A nanobody against an SH3 domain-containing protein from Clostridium perfringens

The starting design was a 125-residue nanobody that sat on its target, an SH3 domain-containing protein from Clostridium perfringens, mainly through CDR1 and CDR2. All structures and effects described here came from computation, not experiment.

Target sequence: MKRKKIKDGIVKVNTYLNVRDSIGGTIIGKVFNGEEVSIIWTKDGWYYIEYNTNHGKKRGYVSSKYVEEV

Starting nanobody: QVQLQESGGGLVQAGGSLRLSCAASGRINGGTREGWFRKAPGKEREFVAAIRLLNDNIYYADSVKGRFAFSRDNAKNTVYLQMNSLKPEDTAVYYCVAIRYFGFRSRTSGAIVYWGQGTQVTVSS

Predicted structure:
Amino acid sequence: MKRKKIKDGIVKVNTYLNVRDSIGGTIIGKVFNGEEVSIIWTKDGWYYIEYNTNHGKKRGYVSSKYVEEV
Amino acid sequence: QVQLQESGGGLVQAGGSLRLSCAASGRINGGTREGWFRKAPGKEREFVAAIRLLNDNIYYADSVKGRFAFSRDNAKNTVYLQMNSLKPEDTAVYYCVAIRYFGFRSRTSGAIVYWGQGTQVTVSS
């Protein structure tokens, strides 16, 4: 399985940031302050990211306001 | 509260092998790295091996490269350290660690390091 990664990101929030199944969509997960994520692409103030879960790596959308590129 | 439990330490002759395990009681939210440190008497704690969860890259201290092998079982929240070709210099208490970075409202970040209780590894000559 191959993935292309644009940049690393670090989550910067008070506690956690919701991950959604689409831009503005249903919450499917959480990423926490200080967590590193892969930023795959960006659109309209959102990042499509890869993040870790208890069930392996998953993908979803987060507001880009709360993720700093590295 | 996540707890880390090490096992697999013991006494072994030089040239021998041991396998350390560390089970976490649950996933650490915001975790970035998991791995192993060791402390020998009279020495500072020394990094041994770790995984960066972002990219699954595994890093080793130069003193153990080629002899130790790190692995992780994601489903069990367990990391392992296979220690081969052991030397008396490897004698230490081995600690499992999990690292979470934090920091908000600024670019400065700190780290919270969760430590296991430690397991003694003694390598006789």

Residues are numbered sequentially along each chain, without an antibody numbering scheme. Three binder arginines met target acids: R27 paired with E35, R33 with E36, and R52 with D8 and E36. Binder N29 and T32 lay against target F32 and E36, respectively. The backbones of binder L53 and L54 hydrogen-bonded to target K57, and that of L53 also to target N52. Each mutant was compared with the best design up to that point, the parent sequence. Mutations always refer to the binder.

F102→Y was predicted to be affinity-neutral. This CDR3 phenylalanine only grazed target N33, and tyrosine did the same, so the added hydroxyl apparently found little to do. The parent sequence was kept.

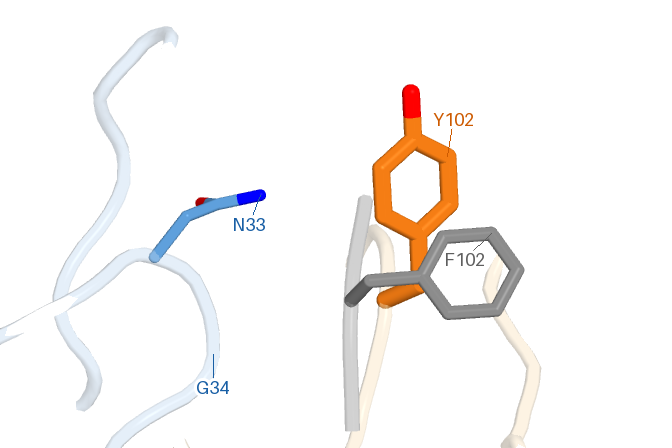
F102→Y beside target N33 and G34, with the old side chain in gray, the new one in orange and target residues in blue. Only one of the repeated predictions is pictured each time, with dashes for its possible hydrogen bonds; some don't hold up in repeat predictions, and the text doesn't count them.

The computed outcome of S106→T was no real change in binding. The serine, also in CDR3, had no steady partner, and threonine merely brushed target E68. An extra methyl group at the fringe seemed to matter little, and it was not retained.

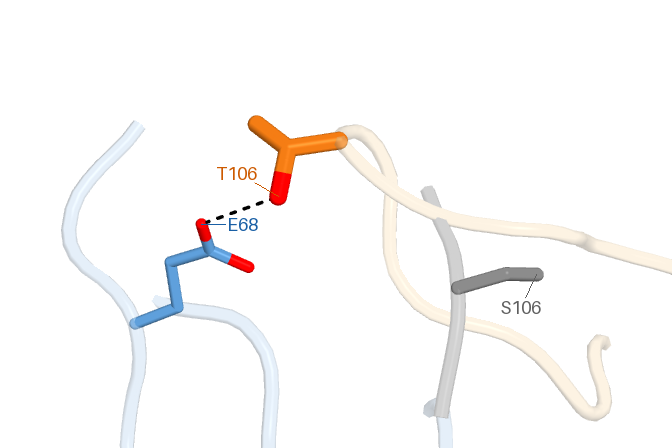
S106→T near target E68, with the old binder laid onto the new pose.

With R27→H/R100→Y/R107→N applied, contact with the target was expected to weaken, and the mutant could not be placed with confidence. In CDR1, R27 had paired with target E35, lain against target N52 and hydrogen-bonded to its backbone. In CDR3, R100 had only skimmed target N33, and R107 had no regular contact. R27 had the most to lose, but the three mutations could not be separated.

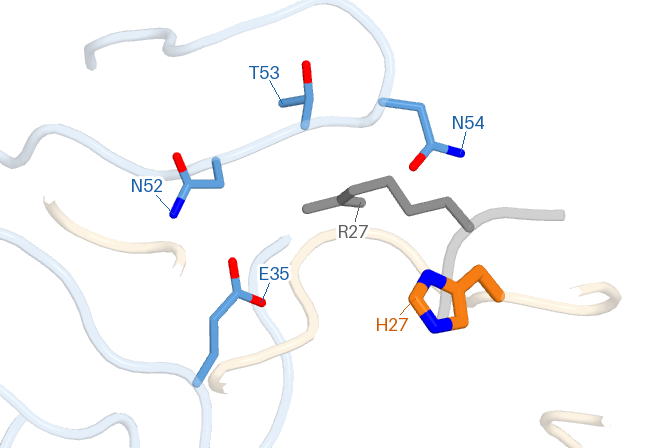
R27→H with target E35, N52, T53 and N54.

As a result of R27→Q, predicted affinity fell sharply, and no reliable pose emerged. Glutamine can donate hydrogen bonds, but like histidine it lacks arginine's reach and dependable positive charge. One or both probably helped hold the starting design against target E35 and N52, and the arginine stayed.

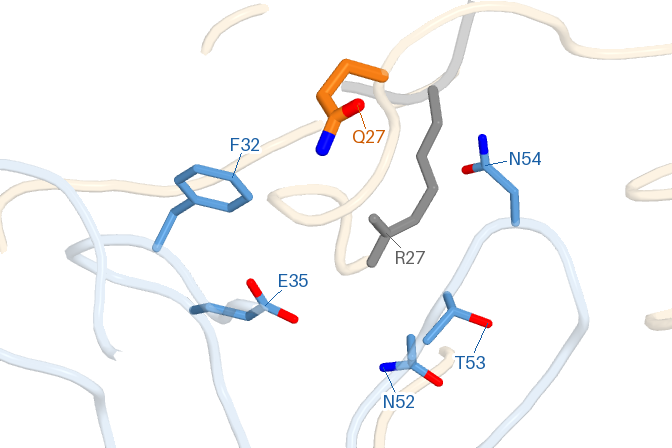
R27→Q with target F32, E35, N52, T53 and N54.

Y101→F/F102→Y/F104→T came out as affinity-neutral in the calculation. F101 settled against target G34, which the tyrosine had only grazed, while Y102 and T104 made no steady contact. Elsewhere, binder R27 gave up its salt bridge to target E35 and gained a hydrogen bond to target N54, suggesting that the arginine could serve without that particular pairing. The parent sequence remained unchanged.

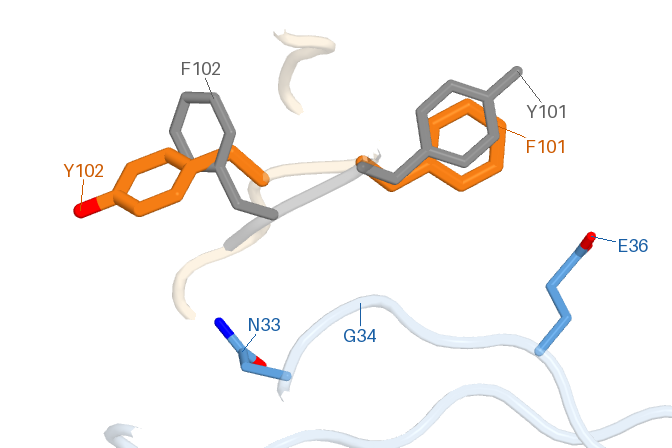
Y101→F and F102→Y with target N33, G34 and E36.

The modelled outcome of L53→Y was a large loss of binding, with no trustworthy pose. This CDR2 leucine had bonded to target N52 and K57 through its backbone, which tyrosine could do in principle. The contacts therefore did not explain the loss, though the larger ring may have displaced the loop.

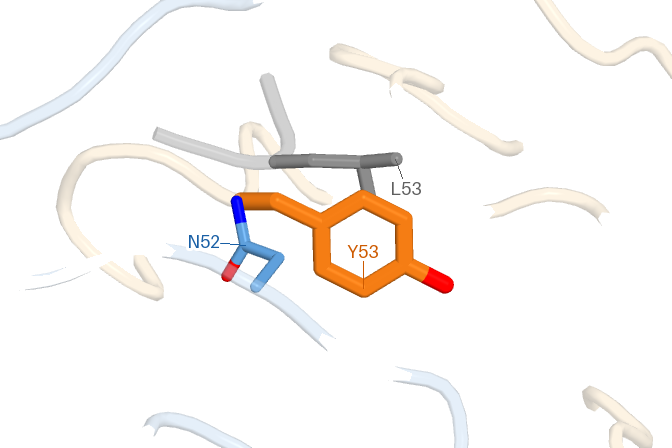
L53→Y beside target N52.

When L54→R was introduced, binding was predicted to weaken severely, and the complex became uncertain. The leucine had rested on target D8, E36 and V37, with its backbone bonded to target K57. Arginine might seem suited to those acids, but binder R52 already engaged both. The site probably needed compact nonpolar packing more than another charge.

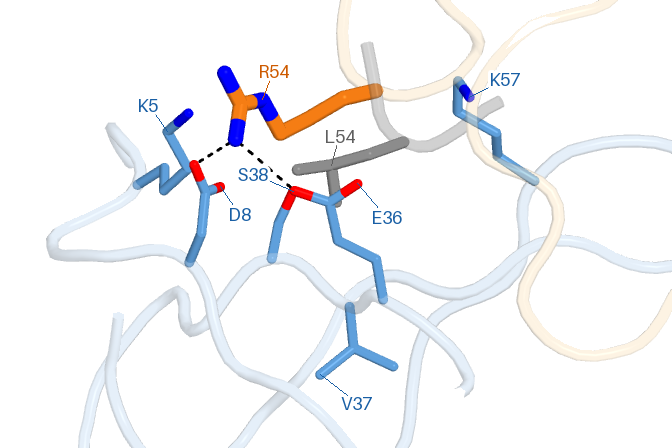
L54→R with target K5, D8, E36, V37, S38 and K57.

With R33→A/R52→T/Y101→F, computed affinity dropped steeply and no dependable pose was found. Neither alanine nor threonine could replace the salt bridges from binder R33 to target E36 and from binder R52 to target D8 and E36. Since Y101→F had appeared in a neutral mutant, the arginines were the likelier cause, although neither was tested alone.

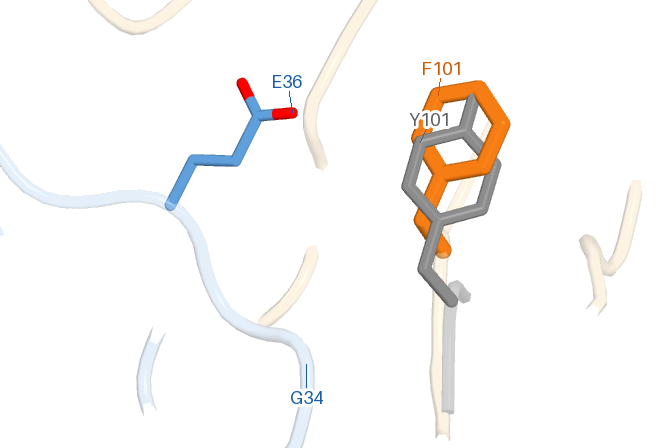
Y101→F with target G34 and E36.

F102→Y/G103→A/F104→T was predicted to be strongly affinity-enhancing, and this mutant became the parent sequence. Positions 103 and 104 had lacked steady partners. Now A103 lay against target K12 and hydrogen-bonded through its backbone to target N33, T104 rested on target V13, and Y102 closed onto target N33. Nearby, binder R100 gained a hydrogen bond to the backbone of target N33, and binder Y101 packed against target I10 and G34.

Alanine restricts a backbone more than glycine does, and may have steadied CDR3 in a shape that fitted this surface. The other two mutations had been neutral alongside Y101→F, which pointed toward G103→A, but it was never tested alone and the gain belonged to the combination.

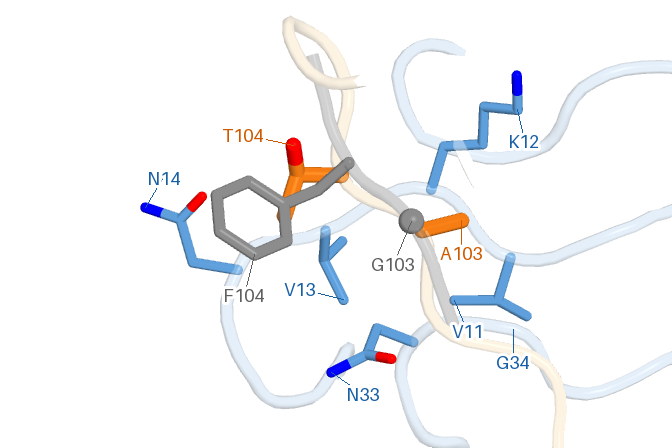
F104→T and G103→A with target V11, K12, V13, N14, N33 and G34.

The predicted outcome of N29→W was a large loss of binding, and the mutant had no convincing pose. In CDR1, the asparagine had lain against target F32. Tryptophan offered aromatic stacking there, but its bulk may have disturbed the seating of the loop.

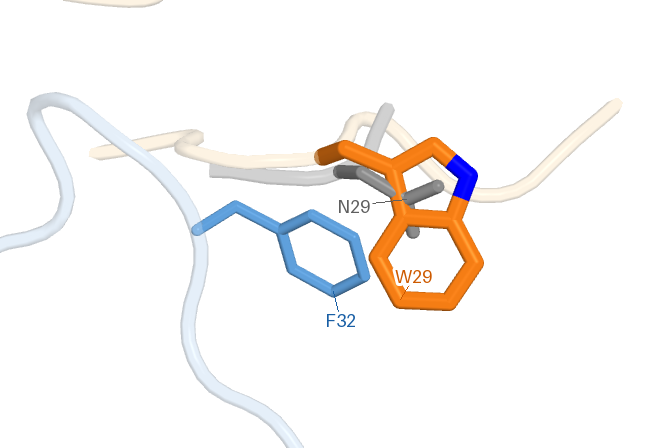
N29→W beside target F32.

With N29→Y applied, contact with the target was expected to weaken greatly, again without a reliable pose. Tyrosine kept a polar group, yet it too was a poor substitute for asparagine against target F32. Together, the two single mutants suggested that a large ring did not suit this position.

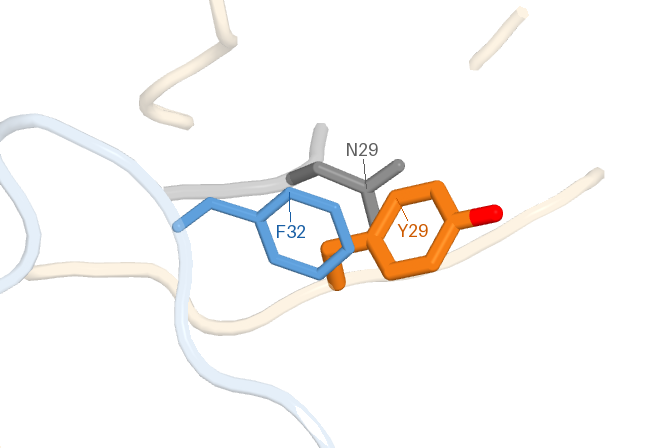
N29→Y beside target F32.

As a result of N29→S/G30→S/T104→E, modelled affinity decreased sharply and the placement was unresolved. Serine shortened the side chain facing target F32, while binder G30, which had skimmed target F32 through E35, acquired a side chain. Glutamate put a charge where threonine had met the nonpolar target V13. Any of these could have contributed.

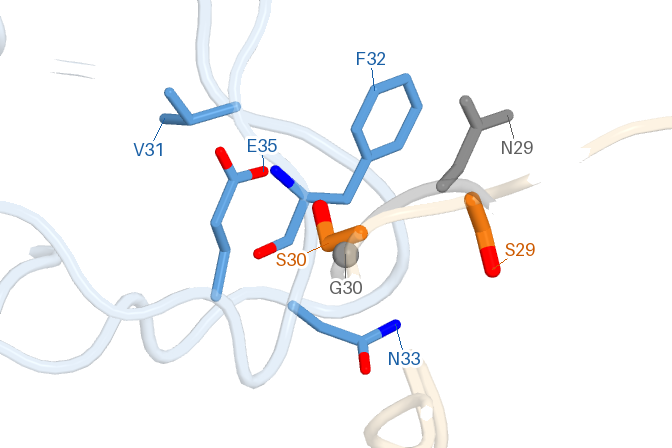
G30→S and N29→S with target V31, F32, N33 and E35, the mutant laid onto the earlier design's pose.

N55→Y/Y102→H/R107→H was computed to be strongly affinity-reducing and gave no secure pose. Binder N55, in CDR2, had only brushed target K57, Y102 had packed against target N33, and R107 had no steady partner. Added bulk in CDR2 or a smaller ring at 102 might have been responsible, but the contacts did not settle it.

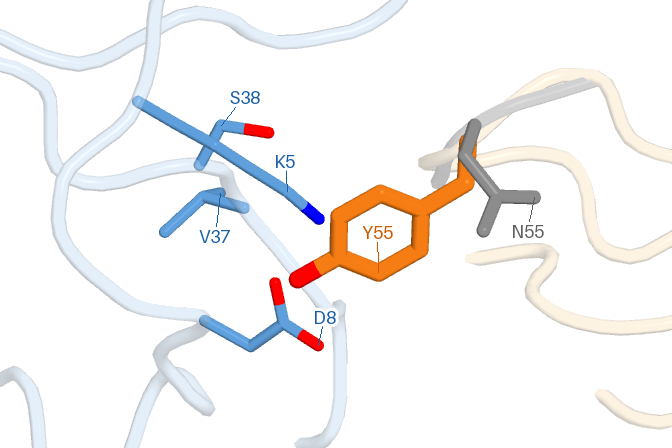
N55→Y with target K5, D8, V37 and S38, the mutant laid onto the earlier design's pose.

The outcome of R105→L was a predicted gain in binding, and the mutation joined the parent sequence. This CDR3 arginine had lain against target K12 and Y66, whereas leucine kept only Y66. Leucine plausibly offered a good nonpolar surface to the tyrosine ring while removing a positive charge from beside the lysine.

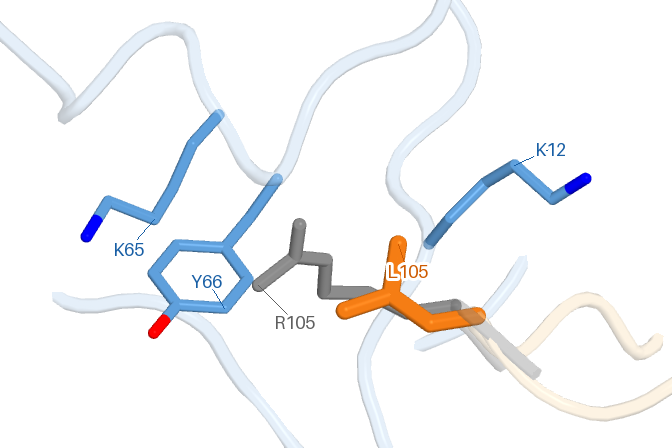
R105→L with target K12, K65 and Y66.

When N29→W/Y101→F/L105→M was applied, binding was expected to weaken greatly. W29 still lay on target F32, so tryptophan could be accommodated in some form. However, F101 kept target G34 and E36 but lost I10, and M105 moved from target Y66 to K12. Hydrogen bonds from binder A103 and the framework residue N74 to the backbones of target V13 and N54, respectively, also disappeared. N29→W had been damaging alone, so the other mutations could not be blamed with certainty.

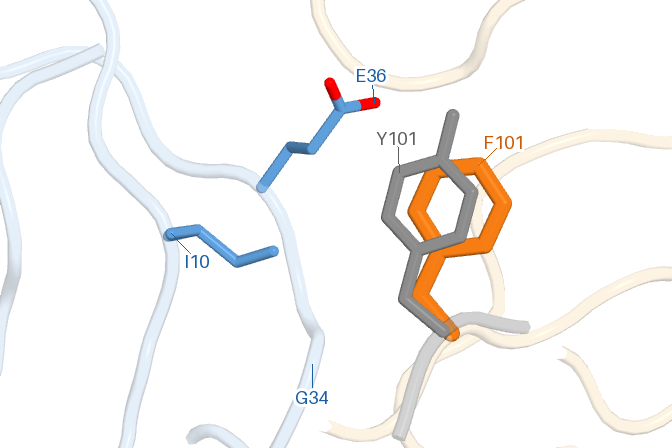
Y101→F with target I10, G34 and E36.

With Y101→T/T104→L/S109→L, predicted affinity fell steeply. T101 hydrogen-bonded to the backbone of target G34 but lost the tyrosine's packing across target I10, G34 and E36. L104 left target V13 and only grazed K12, while L109 reached target I10 from a previously unengaged position. Binder N74, R100 and A103 also lost hydrogen bonds to the target backbone. The new contacts apparently could not compensate for a less well seated CDR3.

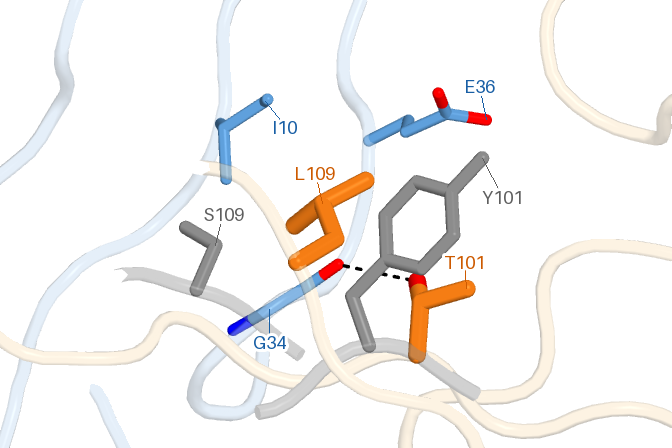
Y101→T and S109→L with target I10, G34 and E36.

G30→Y/Y101→N/Y102→H was modelled as strongly affinity-reducing. Y30 packed against target F32 and E35, more closely than glycine had. N101 lay on target G34 and bonded to its backbone but lost target I10 and E36, and H102 let go of target N33. The salt bridge from binder R33 to target E36 also went, as did hydrogen bonds from binder N74 and R100. Again, a small polar residue at 101 seemed a poor exchange for the ring, though it was not isolated.

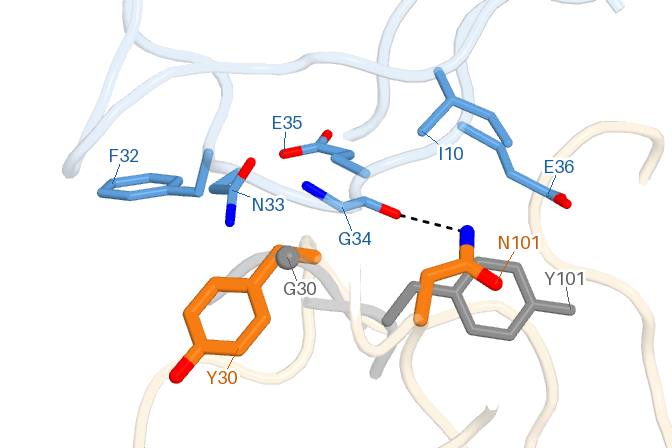
Y101→N and G30→Y with target I10, F32, N33, G34, E35 and E36.

The computed outcome of G30→D/R33→K/D56→H was a large loss of binding, with no credible pose. Aspartate at 30 brought a negative charge near target E35, and histidine removed the acid that had paired binder D56 with target K57. Lysine at 33 kept the charge facing target E36 but lacked arginine's forked hydrogen-bonding group. Poorer charge matching was a plausible shared cause.

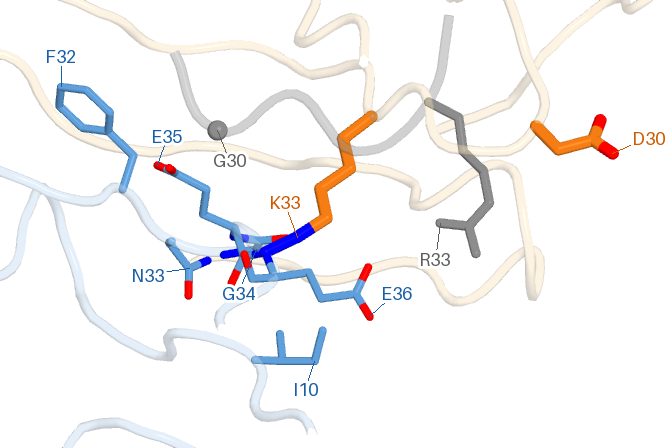
R33→K and G30→D with target I10, F32, N33, G34, E35 and E36.

With T32→R/A103→G/G110→R applied, contact with the target was predicted to weaken severely, and the pose was uncertain. Binder T32 had rested on target E36, while G110 had no steady contact. A103 had packed against target I10 and K12 and bonded through its backbone to target V13 and N33. Restoring glycine may have loosened that fit, but the two bulky arginines could equally have interfered.

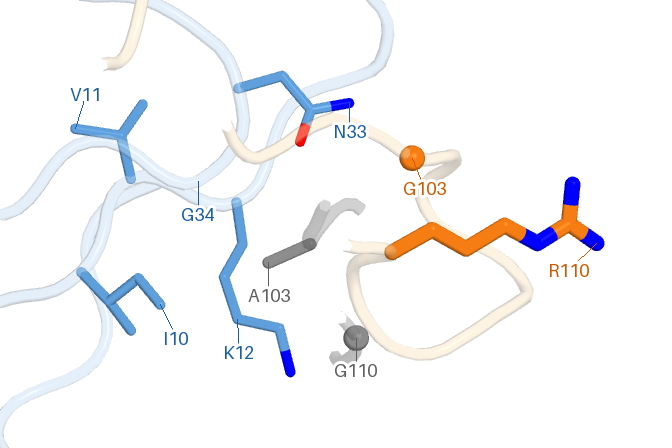
A103→G and G110→R with target I10, V11, K12, N33 and G34, the mutant laid onto the earlier design's pose.

The best design overall carried F102→Y/G103→A/F104→T/R105→L, all in CDR3. Its predicted binding was far better than that of the starting design, although the modelled interface was only moderately confident.

Final nanobody: QVQLQESGGGLVQAGGSLRLSCAASGRINGGTREGWFRKAPGKEREFVAAIRLLNDNIYYADSVKGRFAFSRDNAKNTVYLQMNSLKPEDTAVYYCVAIRYYATLSRTSGAIVYWGQGTQVTVSS

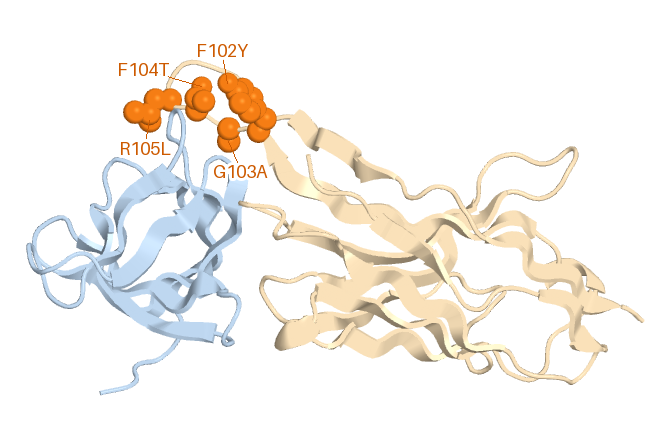
The whole final complex, with the target in pale blue, the binder in pale orange and side chains that differ from the start as orange spheres.

Against this target, the predictions favored a charge-matched CDR1 and CDR2: binder R33 and R52 facing target E36 and D8, and binder D56 facing target K57. They favored leucine at binder positions 53 and 54, whose backbones bonded to the target, and modest side chains at 29 and 32 against target F32 and E36. Binder N74 added framework hydrogen bonds to the backbones of target T53 and N54. Arginine at 27 was preferred in the starting design, though it was not among the final design's main contacts.

In CDR3, the predictions favored a close fit to the target's strands and adjoining loops. That meant R100 bonded to the backbone of target N33, a tyrosine ring at 101 across target I10, G34 and E36, and another at 102 on target N33. It also meant a small alanine at 103 with its backbone bonded to the target, threonine at 104 on target V13, and a nonpolar leucine at 105 on target Y66. The clearest things to avoid, each predicted from a single mutation, were large rings at 29, tyrosine at 53, arginine at 54 and, in the starting design, glutamine at 27. Combined mutants also argued, less directly, against removing the salt bridges, shrinking the rings at 101 and 102, or giving G30 a side chain.